Design review of a minibinder against a DUF7700 domain-containing protein

The surface covered by this binder, on a DUF7700 domain-containing protein from Myxococcia, spanned a strand near the N-terminus, two helical stretches and several loops. It mixed hydrophobic side chains with scattered acidic ones. The binder was a helical chain of 71 residues.

Target sequence: MAETVYTVAPIPPDPEHTTYVDAGSVSFGIEYRLLDDAQLAANYQGADMDEIRGALQDKQVQEVEDNGISIHVIAKVDGHEYLRFDCFENGPHYHYIEPSGEKQTIVDYDEGALGDMVEWTIDQLRTRLAEMLERAGGATIAASLESARIEIGLTELAGLIDESRTRLAAERRRS

Starting binder sequence: RSARALLLFLFHRLAILSRRLPGRERRALVEPAQRALNRGDPRAFRRVARDFARRGNRSVLRLFDRLFGRR

This is the structural model for those sequences.
Amino acid sequence: MAETVYTVAPIPPDPEHTTYVDAGSVSFGIEYRLLDDAQLAANYQGADMDEIRGALQDKQVQEVEDNGISIHVIAKVDGHEYLRFDCFENGPHYHYIEPSGEKQTIVDYDEGALGDMVEWTIDQLRTRLAEMLERAGGATIAASLESARIEIGLTELAGLIDESRTRLAAERRRS
Amino acid sequence: RSARALLLFLFHRLAILSRRLPGRERRALVEPAQRALNRGDPRAFRRVARDFARRGNRSVLRLFDRLFGRR
């Protein structure tokens, strides 16, 4: 799977659409998205929102559509998001997000080879969370993981994901 | 400050819209675009947007020109 290194921080989770699950030394976030351009643009401090919204009304401008479930791994000790899994319909991918700066590695997800990304993500968090945290520069966090708390958190996360997928499917039928 | 925020917005759109390109082609756009963003260099960013337009997607270039003024 292709990897790309970015020296730009990821767009933060939308607090109005993100629910957090306690898993001990980490929290899992589930974010559901029905992005419109106005909501995306709200993440750009210092920009004139009316100017951006006006520019986006140009019909020759392709609309962006990042629809799906984002799953976040945040360490409680520092509040940093080390991992993000963007289980999107278009261009699914995941992030290793380094804490020492605005550096991240984004890995393309191949659904054809690996199947449903939500199911794959839960499996990775169950079996490879420590390894993935270490790769993201979170070795101390990886060493502090509590297996029993992770399993309880993953069970709750899976339930919330099922609820979000049901809501997302219902909203698409109405459009 | 305003220019930095607008370049960040444009960079995010370039990154999203280029996601469907093969990895080598995507990196050929993303790497110079983020260098332009990190330097705060709108002219360098526009050159990348023009390259993306030649590859069939004019969206970032049109947004750039509306936000930074048009000729």

All structures and outcomes here were computed, and none was confirmed by experiment. Edits always refer to the binder, and each step was made on the best design so far and compared with it.

Step 1 combined L8F, I16F, R19A and R66M. In the binder's first helix, L8 had rested on target Y44, I16 had touched target V64, and R19 had paired with target D66 beside G91 and H93. R66, in the fourth helix, had lain against target A55 and D58. The variant ranked far lower and had no reliable placement on the target. The lost salt bridge or the bulky rings may have hurt, but their effects could not be separated.

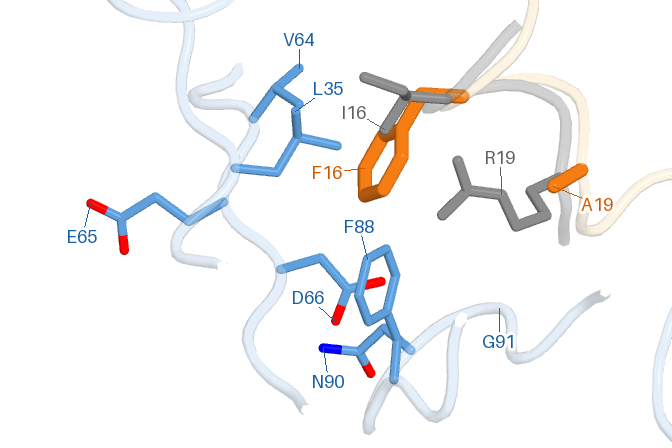
I16F and R19A near target V64, D66 and G91, with old side chains in gray, new ones in orange and target residues in blue. These views use one predicted model apiece and draw its polar contacts as dashes; the text follows the consensus of the predictions, so the two can differ.

Step 2 tried L8A, N38F, S59R and R66F. Besides the L8 and R66 contacts, this involved hydrogen bonds from N38 in the second helix to target T7 and from S59 in the fourth to the backbone of target Q62. Computed binding went down sharply, and no dependable complex emerged. Phenylalanines may have been poor substitutes beside polar partners.

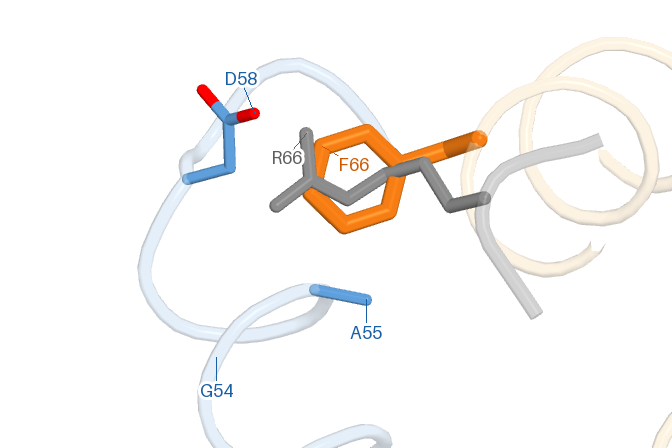
R66F beside target G54, A55 and D58.

Step 3 made H12V, R13V, I16R and R27T. H12 had touched target I11 and hydrogen-bonded to Y44, while R13 had bridged to target D37 and bonded to the Q62 backbone. I16 and R27 had met target V64 and T4, respectively. This design was predicted to bind much worse, with an uncertain position. Valine can make none of those polar links, which offered one plausible explanation.

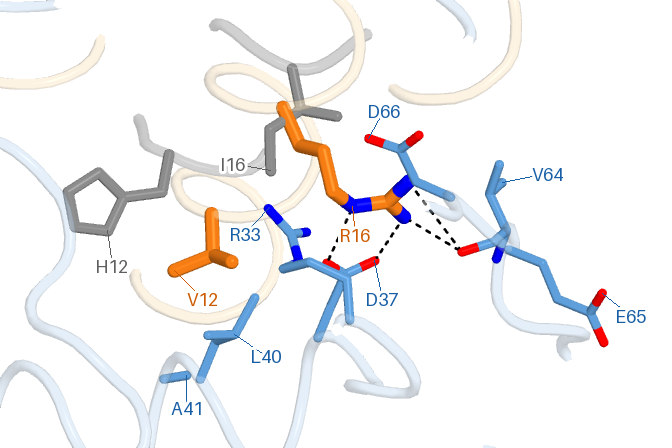
H12V and I16R with target D37, L40, V64 and D66.

Step 4 brought F9Y, I16V, R20L and N38D. F9, in the first helix, had nestled against target Y44, I52 and L56. I16 had touched target V64, and R20 and N38 had hydrogen-bonded to target N90 and T7. The ranking was essentially unchanged, and the edits were not kept. Y9 bonded to target D37 and lay against L40, A41, Y44 and I52, and V16 still reached target V64. However, L20 had no lasting contact and D38 only grazed target T7, so gains and losses may have cancelled.

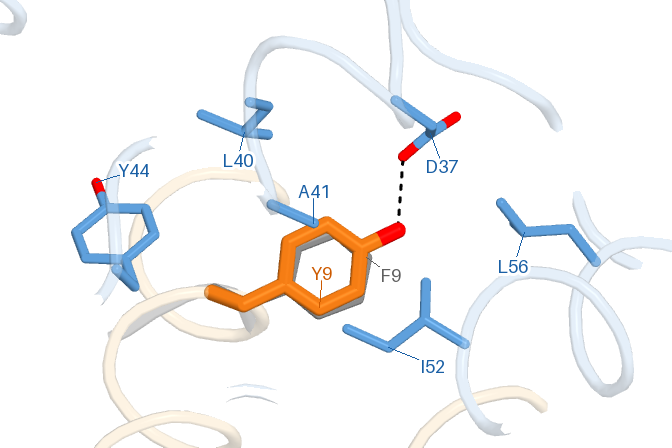
F9Y among target D37, L40, A41, Y44, I52 and L56.

Step 5 was F9K alone, replacing the ring that sat against target Y44, I52 and L56. The result was expected to be a much weaker binder and could not be placed with confidence. Lysine probably failed to fill the space of a ring, and burying its charge among hydrophobic residues would be costly.

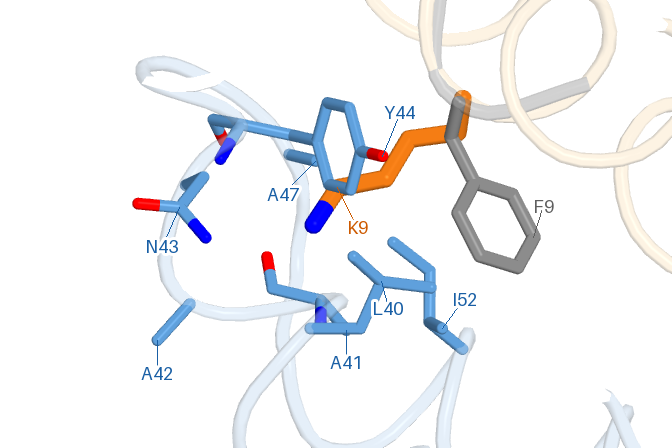
F9K laid onto the earlier design's pose, near target L40, Y44 and I52.

Step 6 combined L6K, L17M, Q34M and L37T. Binder L6 had touched target I52, and L17 had touched target Q62 and V64. In the second helix, Q34 had rested on target Y6 and bonded to the backbone of V5 and T7, while binder L37 had only brushed target V8. The variant ranked lower, and its binding mode was unresolved. A charge beside target I52 was one possible cause.

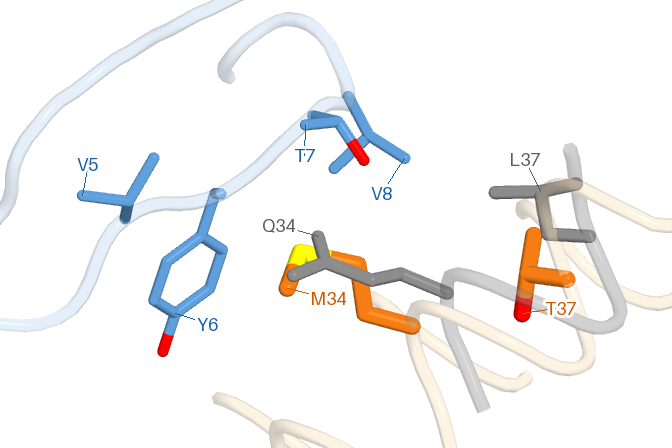
Q34M and L37T along target V5, Y6, T7 and V8.

Step 7 introduced A5M, I16S, R19H and L63F. A5 had met target A47, I16 target V64, and R19 target D66. L63, in the fourth helix, had fitted against target A55, L56 and V61. Predicted binding fell steeply, leaving no trustworthy arrangement to inspect. A mostly neutral histidine would replace the salt bridge poorly, and the two larger side chains may have crowded the interface.

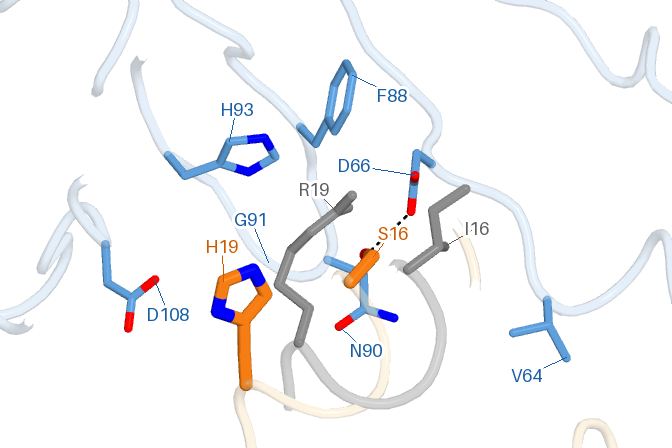
R19H and I16S near target V64, D66, G91 and H93.

Step 8 made L8R, H12R, L17A and N38R. L8 and H12 had both contacted target Y44, L17 had lain on target Q62 and V64, and N38 had bonded to target T7. The design ranked far lower and lacked a credible pose. Long, charged arginines likely suited the largely nonpolar patch around target Y44 and I11 badly, though no edit was tested separately.

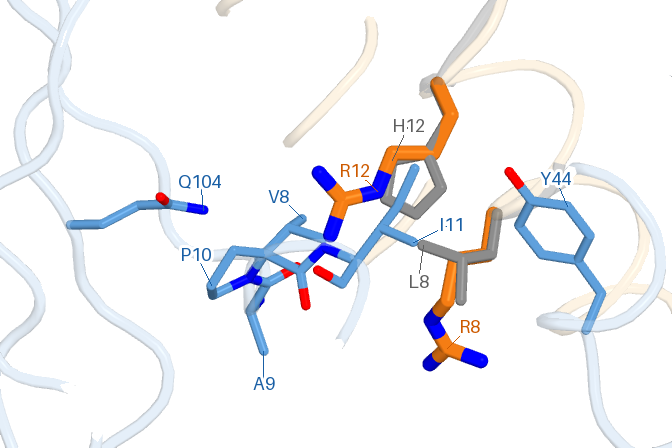
H12R and L8R laid onto the earlier design's pose, near target V8, I11 and Y44.

Step 9 was R66D, reversing the charge of a residue that had touched target A55 and D58. Computed binding stayed about level, and the starting design remained the best so far. Binder D66 sat close to the like charge of target D58, and binder R20 lost its hold on target N90. Tolerance of this reversal suggested that the arginine at 66 contributed little.

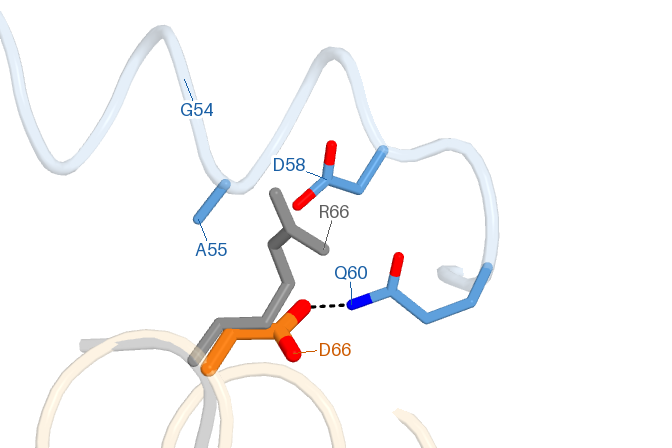
R66D beside target A55, D58 and Q60.

Step 10 combined A5G, F9Y, R26K and S59D. A5 had touched target A47, and F9 target Y44, I52 and L56. R26, in the second helix, had bonded to target T4 and paired with D108, while S59 had met target V61 and Q62. The variant was predicted to bind better and became the best design so far, carrying all four edits forward. Y9 again bonded to target D37, with its ring against L40, A41 and I52. K26 kept the salt bridge, D59 kept the serine's contacts, and G5 hardly reached the target. The tyrosine hydroxyl was an appealing explanation, but F9Y had brought no net gain with different companions in step 4.

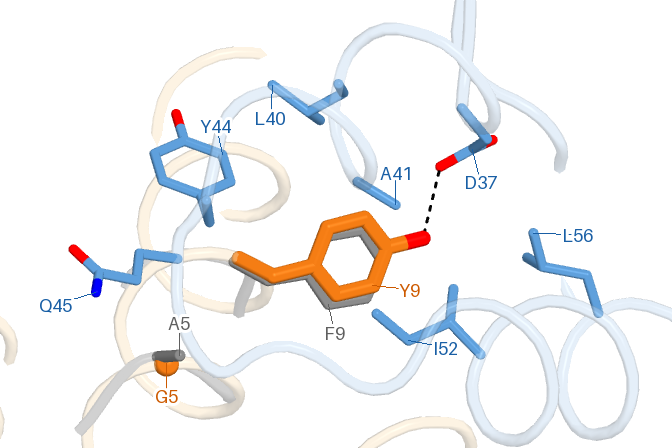
F9Y and A5G with target D37, L40, A41, Y44, Q45 and I52.

Step 11 tried L8A, Y9F, K26R and D59S. L8 had been touching target V8 and Y44, and the other three had been linked to target D37, D108 and Q62, respectively. Computed binding dropped heavily, and the placement became unreliable. Three edits merely restored starting residues, so suspicion fell on the lost hydrophobic bulk at position 8, although the reversions could have shared the blame.

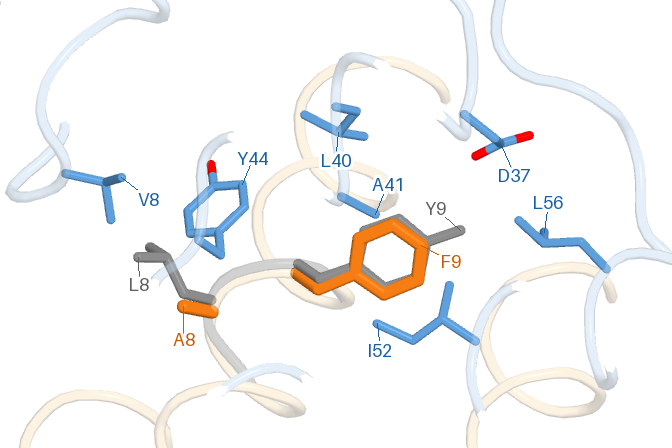
Y9F and L8A near target V8, D37, Y44 and I52.

Step 12 was Q34S alone. The glutamine had lain on target Y6 and bonded to the backbone of target V5 and T7. This design ranked higher and took over as the best so far. S34 gave up those bonds but stayed against target Y6. Binder E31 now bonded to the target V5 backbone, binder L37 settled onto target V8, and Y9 added packing against target D37. The smaller side chain probably let the second helix sit more snugly along the target's N-terminal stretch.

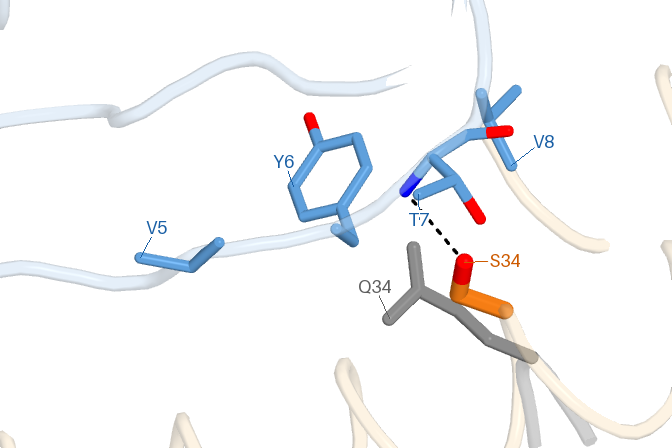
Q34S beside target V5, Y6, T7 and V8.

Step 13 made R13T, removing the arginine that linked target D37 and the Q62 backbone. The variant was expected to be a far weaker binder. T13 only skimmed target L40 and V64, and new contacts from Y9 to target Y44 and from R19 to target H93 did not compensate. Threonine apparently lacked the reach and charge to hold both partners, a reading consistent with the valine in step 3.

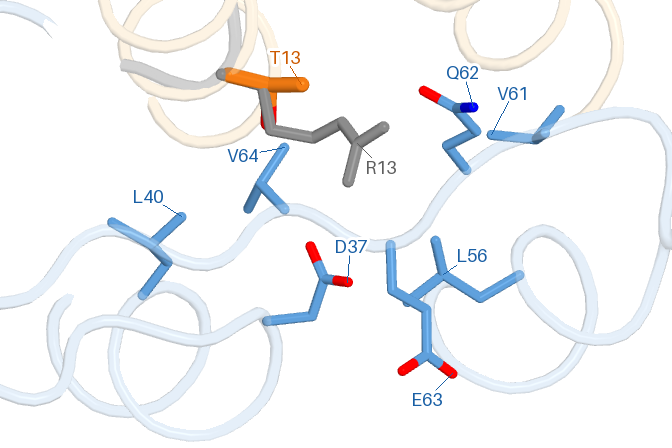
R13T among target D37, L40, Q62 and V64.

Step 14 combined L6F, R13G, V30M and L67N. R13 had held the same two partners, binder L6 had touched target A47 and I52, V30 had covered target T4 and Y6, and L67 had met target E51, I52 and A55. It ranked much lower, with no convincing complex. Given step 13, losing the arginine may have been enough, and glycine could also have loosened the helix.

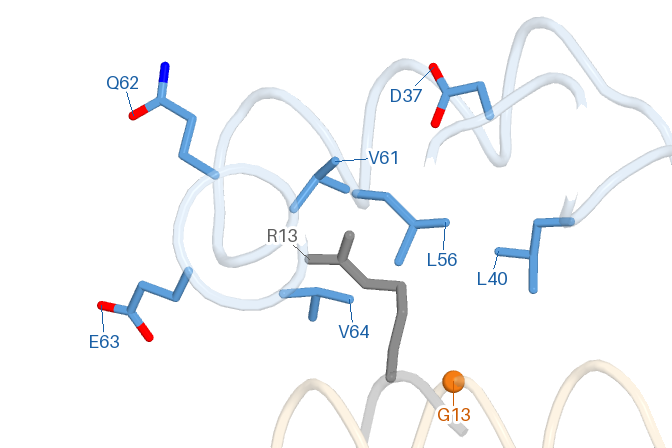
R13G with target D37, Q62 and V64.

Step 15 was A3R, near the start of the first helix, where the alanine had made no persistent contact with the target. Computed binding went up, and the edit was kept. R3 made no persistent contact either, and binder R20 lost its hydrogen bond to target N90, so the contacts did not explain the gain. Longer-range attraction to the acidic target was possible but unproven.

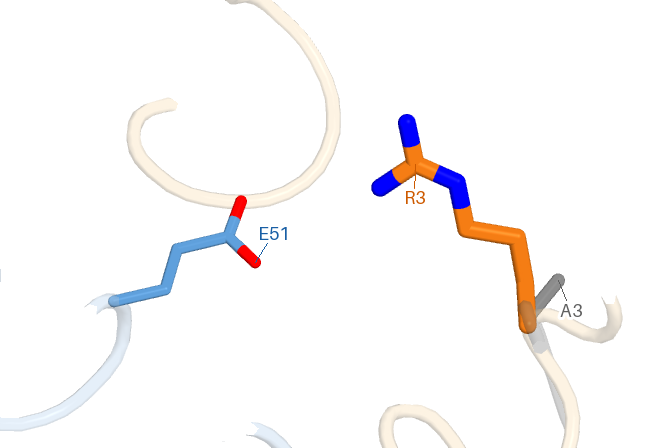
A3R with target E51.

Step 16 made E31D, D59S, R66L and L67F. E31 had touched target T4 and bonded to the V5 backbone, while D59 by now only grazed the target's Q60 to Q62 loop. R66 had lain on target A55 and D58, and L67 on target E51, I52 and A55. The variant was predicted to bind far worse. S59 regained the bond to target Q62, but the shorter D31 lost its bond to V5. L66 left target D58, F67 left target A55, and binder L6 and L63 lost contact with target I52 and A55, respectively. The shortened acid and a disturbed fourth helix were both plausible causes.

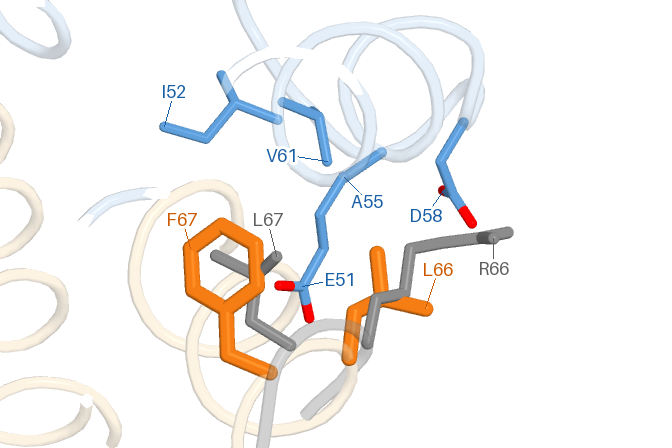
L67F and R66L near target E51, I52, A55 and D58.

The best design overall came from step 15 and carried A3R, A5G, F9Y, R26K, Q34S and S59D. It ranked far higher than the start, and its interface was predicted with confidence.

Final binder sequence: RSRRGLLLYLFHRLAILSRRLPGREKRALVEPASRALNRGDPRAFRRVARDFARRGNRDVLRLFDRLFGRR

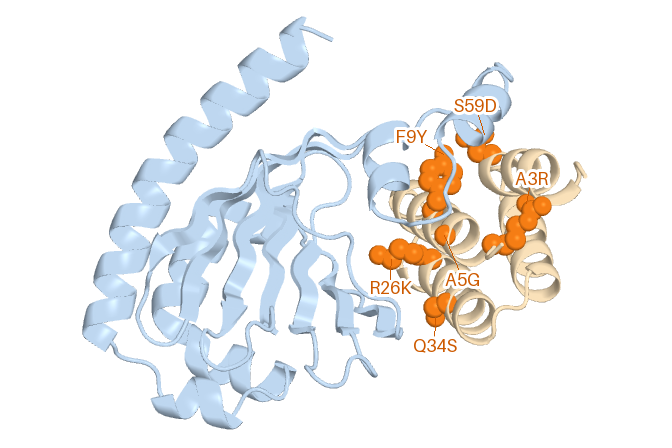
The whole final complex, with the target in pale blue, the binder in pale orange and side chains that differ from the start as orange spheres.

On this target, the predictions favored a first helix with an aromatic ring at binder position 9, against target I52 and its neighbors, and an arginine at 13 spanning target D37 and the Q62 backbone. Single edits supported both. Tyrosine at 9 also reached target D37, though its advantage over phenylalanine was never isolated. Leucine at 8 and histidine at 12 against target Y44, and arginine at 19 against target D66, looked worth keeping on the less direct evidence of combined edits.

Along the second helix, the predictions favored serine over glutamine at 34, with glutamate at 31 reaching the target V5 backbone and a positive residue at 26 facing target D108. Leucines at binder positions 6, 63 and 67 covered the hydrophobic patch around target I52, A55 and L56. Arginine at 3 helped for unclear reasons, and position 66 tolerated a charge reversal. The changes most clearly disfavored were a lysine in the hydrophobic site at 9 and a short side chain at 13, while every variant that replaced the leucine at 8 also ranked far lower.